The surface this nanobody covers is a patch of helices and strands on a nucleotidyltransferase domain-containing protein from Chloroflexota, where charged and polar side chains lie among aromatic and aliphatic ones.

Target sequence: MSVRIWKADRQRIQSGLARWLKEIIEPAREVREVWLFGSYARGEEWPGSDVDLLLIVREAEGRFEDRALRYIPLRSDLPLEIFVYTEEEARALSGQPGSLVWIAFREGQCLWRREEDPGSGE

Starting nanobody (VHH): QVQLVESGGGLVQAGGSLRLSCAASGRTSNIYRMGWYRQAPGKQRELVAAISWGGWTDYGDFVKGRFTISRGNAKNTVYLQMNSLSVEDTAVYYCAANAFVDLSGAVGGFTNEDYWGQGTQVTVSS

Every structure and every effect on binding described here comes from computation, not measurement. Residues are numbered sequentially along each chain, not by an antibody scheme. Each mutant is made from, and compared with, the reference: the best design so far.

## F110->K

Does the F110->K mutant bind the target more tightly than the starting design does?

Yes, it is predicted to bind more tightly, and it becomes the reference. In CDR3, F110 rests against target R10, I13, Q14, L17, L36 and Y40, whereas K110 makes only a backbone hydrogen bond to Q14. The pose shifts: binder T111 gains contacts with target Q109 and L111, binder W56 trades target A90 and R91 for S94, and binder S52 leaves target W35. The benefit may come from this repositioning more than from the lysine side chain itself.

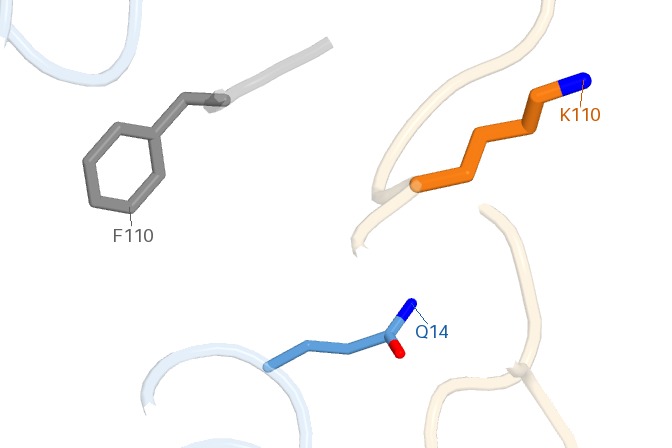
F110->K near target Q14, with the old binder laid onto the new pose, the old side chain grey, the new one orange and the target blue. Dashes in these pictures mark polar contacts in a single prediction; the discussion ignores those that don't recur across predictions.

## I31->R

What is the likely consequence of I31->R for target engagement?

Much weaker engagement is predicted. In CDR1, I31 hydrogen-bonds through its backbone to target R113, while the mutant has no reliable placement on the target. An arginine here may repel R113, as both are positively charged.

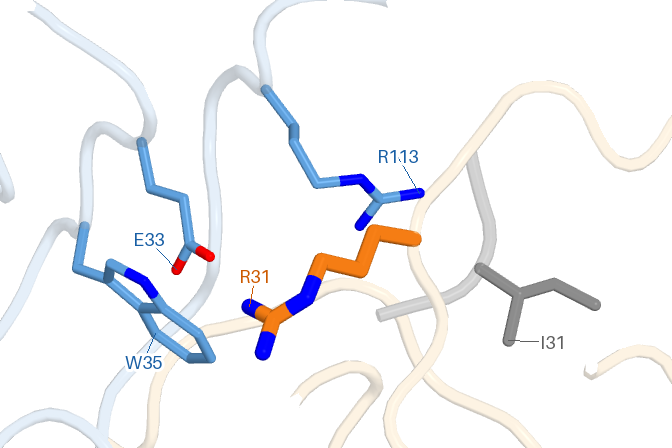
I31->R laid onto the reference pose, with target E33, W35 and R113.

## G109->Q

Does G109->Q favour binding or disfavour it?

It strongly disfavours predicted binding. The backbone of G109, in CDR3, hydrogen-bonds to target Q11 and Q14, and no convincing complex emerges with glutamine. Having no side chain probably lets glycine bring the loop close to this target helix.

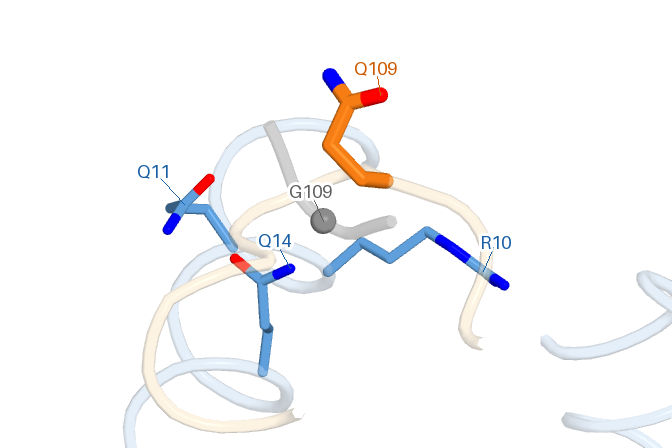
G109->Q laid onto the reference pose, with target R10, Q11 and Q14.

## D58->E

Does D58->E reduce the binder's affinity for the target?

Yes, computed affinity falls sharply. In CDR2, D58 lies against target R106 and forms a salt bridge with it; the mutant's position is uncertain. Glutamate keeps the charge but adds a methylene group, which suggests that reach matters to this pairing.

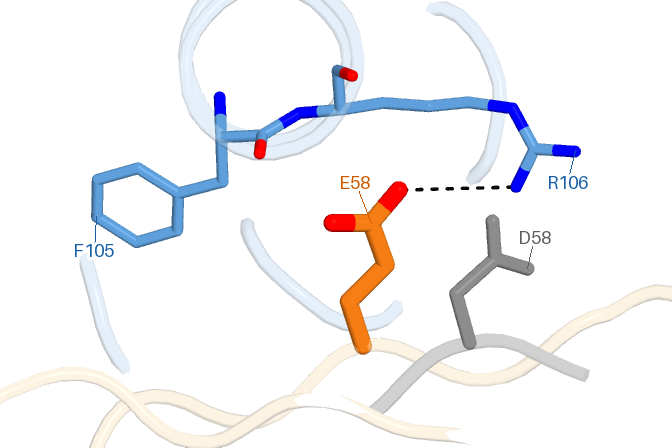
D58->E with target F105 and R106.

## R33->Y

If only mutants that improve binding are worth keeping, does R33->Y qualify?

It doesn't; predicted binding drops steeply. In CDR1, R33 hydrogen-bonds to the backbone of target F105 and G108. Tyrosine presumably cannot match arginine's spread of hydrogen-bond donors, and the mutant settles into no dependable pose.

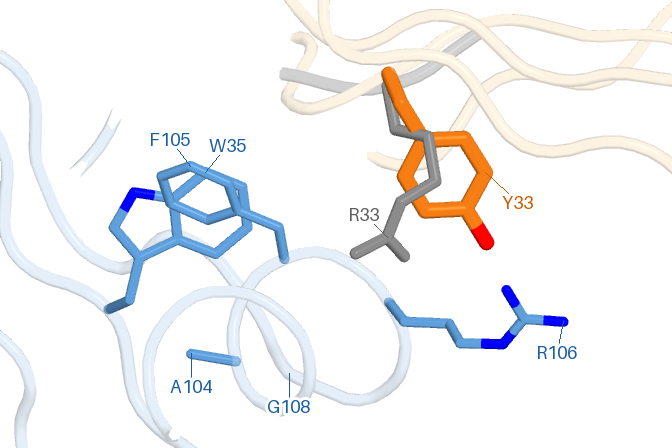
R33->Y laid onto the reference pose, with target W35, F105, R106 and G108.

## G109->L

How does G109->L affect the binder's recognition of the target?

Modelled recognition suffers badly. Leucine replaces the CDR3 glycine whose backbone bonds to target Q11 and Q14, and the complex becomes ill-defined. Since polar glutamine and nonpolar leucine fare alike, bulk or backbone shape is a likelier cause than polarity.

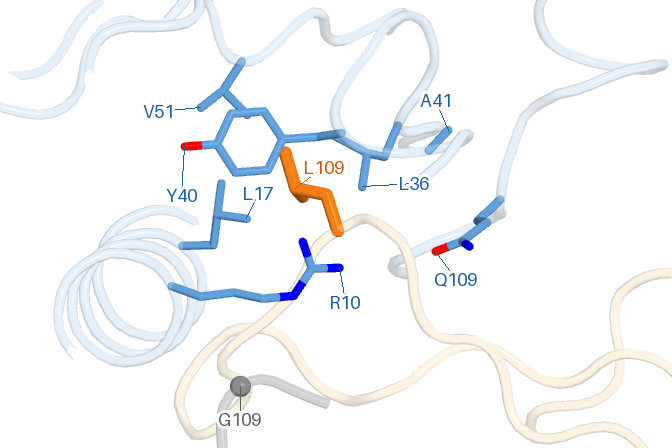
G109->L laid onto the reference pose, with target R10, L17, L36 and Y40.

## S52->L

Does the S52->L mutant bind more tightly than the reference does?

Yes, far more tightly by prediction, and it becomes the reference, carrying K110 with it. In CDR2, S52 has no lasting contact with the target, while L52 nestles against target W35 and F105. Leucine probably fills a hydrophobic gap beside these rings that small, polar serine leaves open.

Elsewhere, binder Y32 gains a hydrogen bond to the backbone of target C110, and the binder's G109 backbone gains one to target R10. Binder S29 and I31 lose their backbone bonds to target R113.

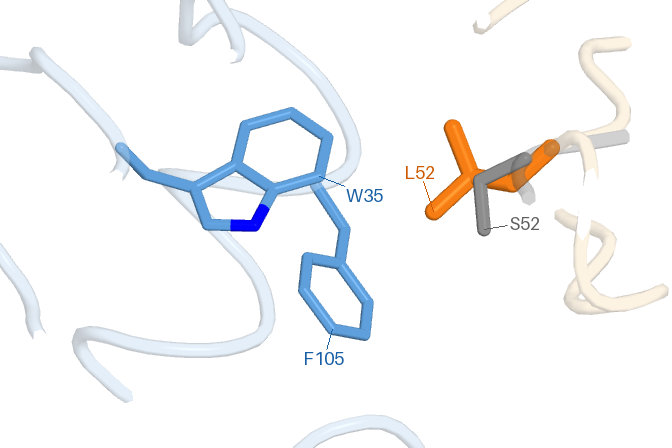
S52->L with target W35 and F105.

## F100->Y

What should F100->Y do to target engagement?

It is expected to weaken it. In CDR3, F100 touches target C110, L111 and R113, while Y100 keeps C110 and L111. Backbone hydrogen bonds also disappear, from binder G108 to target Q11 and from binder G109 to target R10 and Q11. Accommodating the added hydroxyl may nudge the loop out of position.

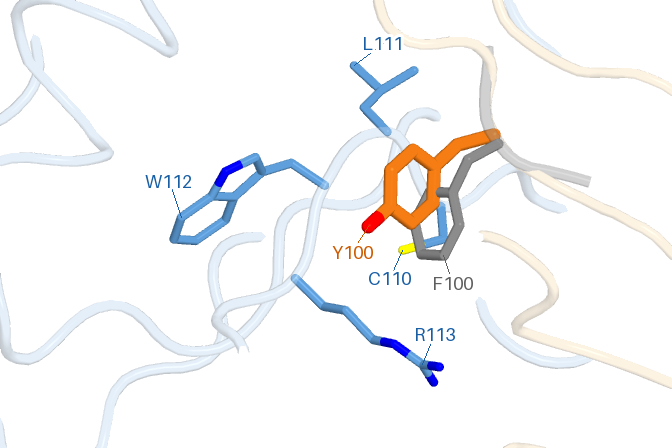
F100->Y with target C110, L111, W112 and R113.

## S104->G

Is binding favoured or disfavoured by S104->G?

It is disfavoured in the model. In CDR3, S104 only grazes target A18, and glycine makes no persistent contact, yet binder G109 loses its backbone bonds to target R10 and Q11. Serine may help hold a loop shape that the more flexible glycine relaxes.

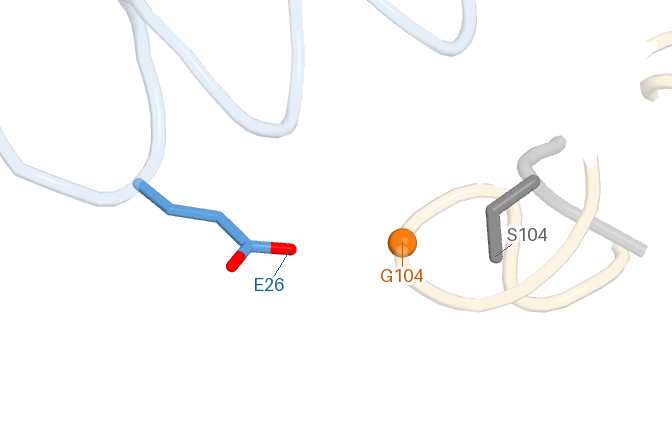
S104->G with target E26, the old binder laid onto the new pose.

## G109->L with L52 present

With L52 in the binder, does G109->L reduce affinity?

Yes, predicted affinity is again much lower. This time the contacts can be read: L109 leans on target Q14 and keeps the backbone bond to it, but lacks glycine's bonds to target R10 and Q11. Its CDR3 neighbours G108, K110 and T111 lose hydrogen bonds to target Q11, Q14 and Q109, respectively. The new packing seems a poor trade for that network.

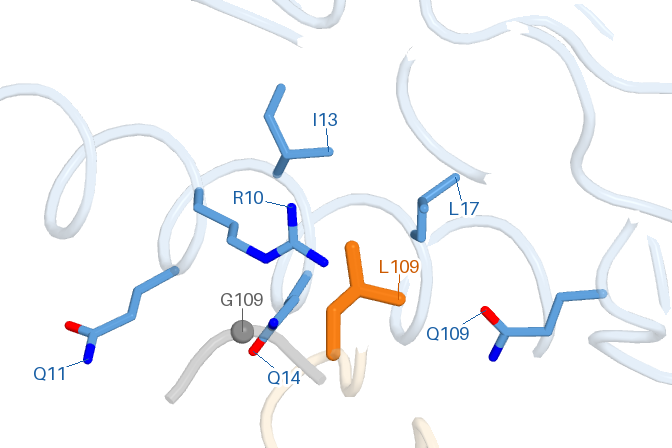
G109->L with target R10, Q11, Q14 and Q109.

## R33->L

Does R33->L qualify as a mutation that improves binding?

It doesn't; computed binding goes down a long way. R33 in CDR1 bonds to the backbone of target F105 and G108, whereas L33 meets target Q14 in a different pose. Leucine's side chain cannot donate hydrogen bonds, so the binder has probably lost an anchor that sets its orientation.

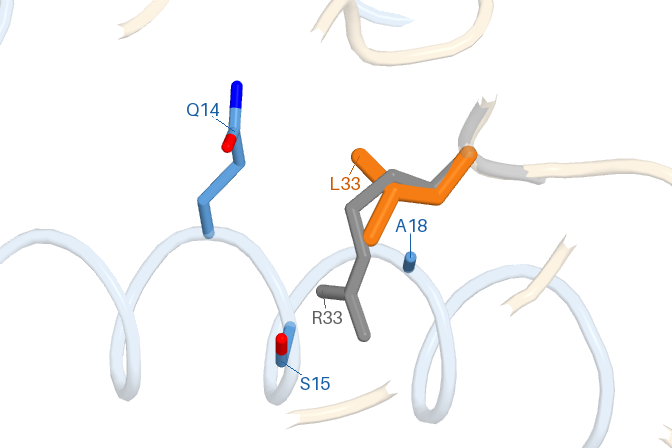
R33->L with target Q14, S15 and A18, the old binder laid onto the new pose.

## R33->F

What effect does R33->F have on how well the binder recognises the target?

Recognition is predicted to suffer greatly, and the mutant cannot be placed with confidence. Phenylalanine's ring has no donor for the backbone of target F105 and G108. Together with tyrosine and leucine, it suggests that bulk cannot stand in for arginine's hydrogen bonds at this CDR1 position.

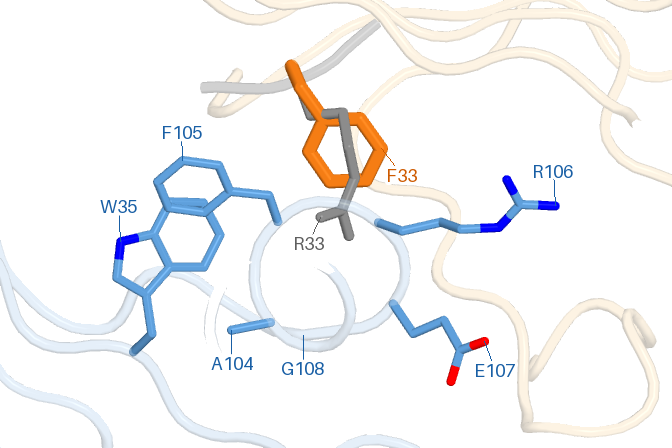
R33->F laid onto the reference pose, with target W35, F105, E107 and G108.

## G109->I

Does the G109->I mutant hold the target more tightly than the reference does?

No, its modelled hold is far looser. Of glycine's backbone bonds to target R10, Q11 and Q14, I109 retains only the last, and its CDR3 neighbours G108 and K110 lose theirs to target Q11 and Q14. Binder R33 also switches from the backbone of target G108 to that of R106. Branched isoleucine probably hinders the loop's close approach to the helix.

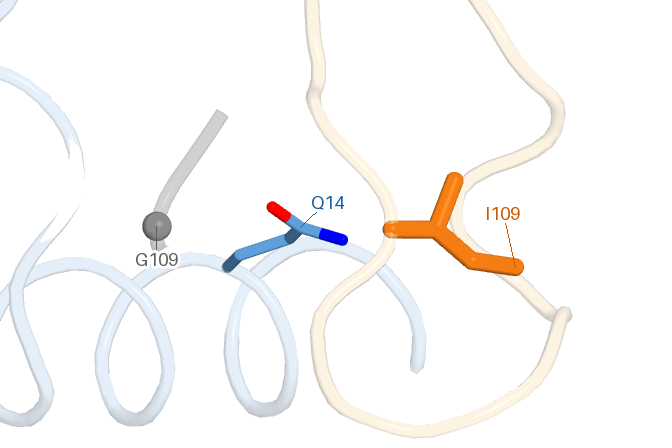
G109->I with target Q14, the old binder laid onto the new pose.

## D58->E with L52 present

What follows for target engagement when D58->E is made alongside binder L52?

Engagement is expected to be much weaker. D58 in CDR2 now touches and hydrogen-bonds to target W102 as well as forming its salt bridge with target R106. Glutamate again yields no trustworthy pose, consistent with a site that fits the shorter acid.

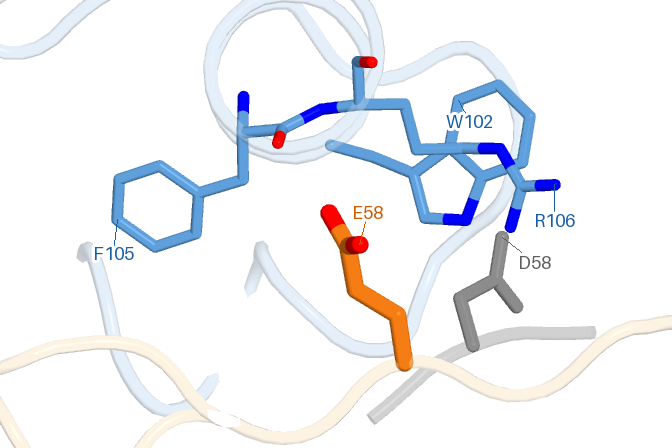
D58->E with target W102, F105 and R106.

## A106->G

Does A106->G work for binding or against it?

Against it, according to the prediction. In CDR3, A106 lightly brushes target Q11 and Q14, and glycine has no stable contact. Binder W53 gains contact with target E33, but binder G108 loses its backbone bond to target Q11, as does binder G109 to target R10 and Q11. As at position 104, added flexibility may unsettle the loop.

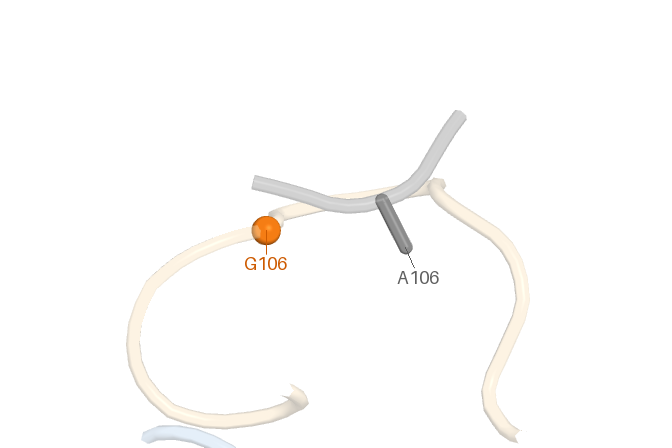
A106->G, the old binder laid onto the new pose, with no target residue close enough to draw.

## L52->F

Does L52->F lower affinity for the target?

Yes, it lowers predicted affinity greatly. L52 in CDR2 fits against target W35 and F105, while phenylalanine leaves the binding arrangement unresolved. Its rigid ring may be too large for a space that serine underfills.

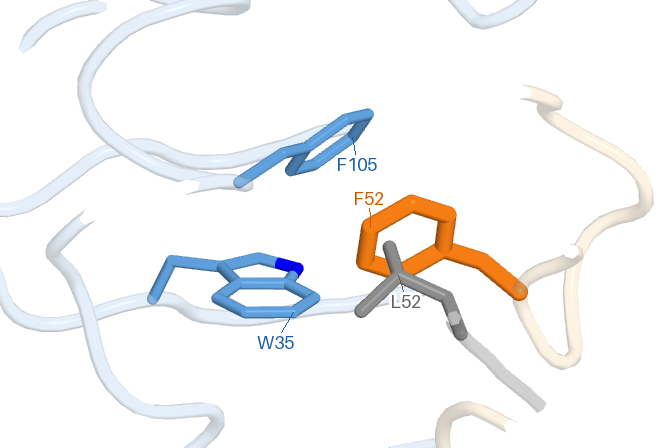
L52->F with target W35 and F105.

## G54->N

With room only for mutants that improve binding, does G54->N earn a place?

It does; predicted binding goes up, and N54 joins L52 and K110 in the reference. Neither glycine nor asparagine makes sustained contact with the target from this CDR2 position, but neighbouring binder W53 gains packing against target E33 and W35. Asparagine may steady the loop and so position W53, though no contact of its own explains the gain.

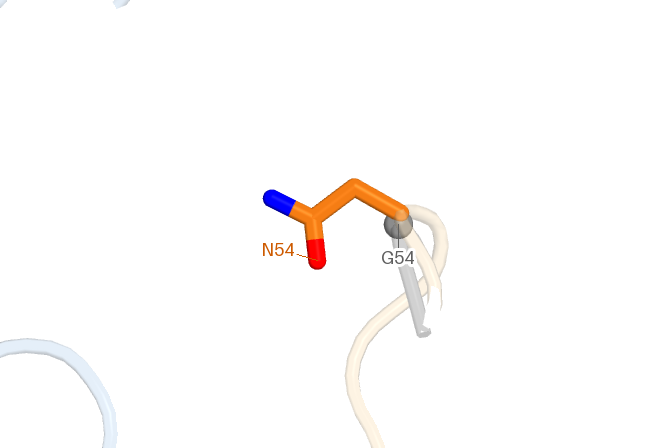
G54->N, with no target residue close enough to draw.

## L103->I

How well does the binder recognise the target after L103->I?

Less well, in the model. In CDR3, L103 sits against target L17 and A18, contacts that isoleucine does not maintain. Binder G109 and K110 lose their backbone bonds to target Q14, and binder T111 parts from target L36. The two side chains are the same size, so branching nearer the backbone is the likely difficulty.

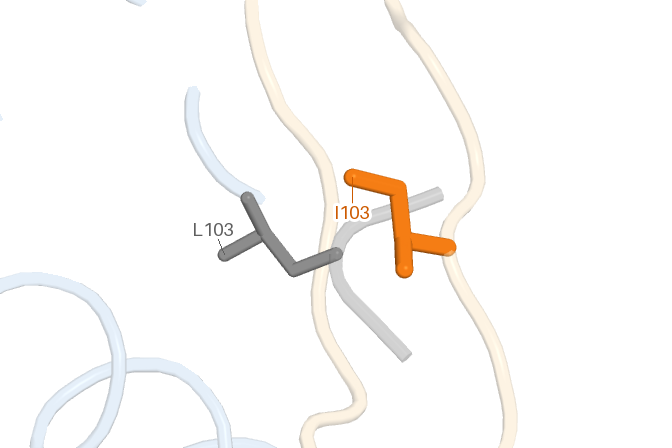
L103->I, the old binder laid onto the new pose, with no target residue close enough to draw.

## What this target wants

The best design overall combines F110->K, S52->L and G54->N. It is predicted to bind far better than the start, and its interface is modelled with confidence.

Final sequence: QVQLVESGGGLVQAGGSLRLSCAASGRTSNIYRMGWYRQAPGKQRELVAAILWNGWTDYGDFVKGRFTISRGNAKNTVYLQMNSLSVEDTAVYYCAANAFVDLSGAVGGKTNEDYWGQGTQVTVSS

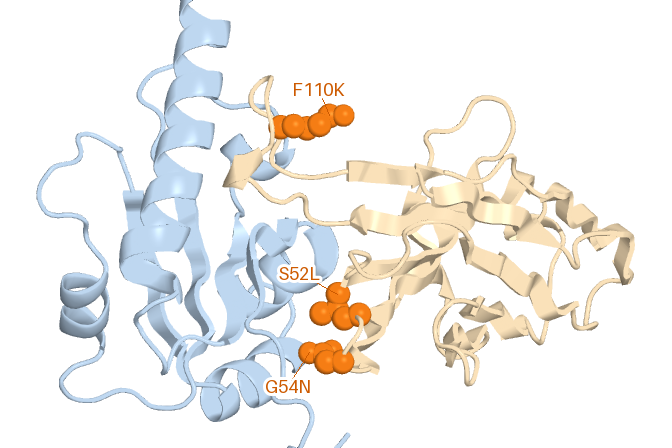
The final complex, with the target pale blue, the binder pale orange and the side chains that differ from the start as orange spheres.

In CDR1 and CDR2, the predictions favour arginine at binder position 33 to bond with the backbone of target F105 and G108, aspartate at 58 to meet target W102 and R106, and a medium-sized aliphatic residue, leucine, at 52 against target W35 and F105. Binder Y32, W53 and W56 add aromatic packing, though no mutant tests them, and asparagine at 54 appears to help indirectly.

In CDR3, they favour glycine at 109, within a stretch of backbone that hydrogen-bonds to target Q11 and Q14, and lysine over phenylalanine at 110. Binder F100 and T111 cover target L111, while binder L103 covers target L17 and A18.

The predictions argue against bulky side chains at binder position 109, glycine at 104 or 106, arginine at 31, and aromatic or aliphatic replacements for R33. They also warn against assuming that similar residues are interchangeable: D58->E, L52->F, F100->Y and L103->I each keep the broad chemistry, and each weakens computed binding.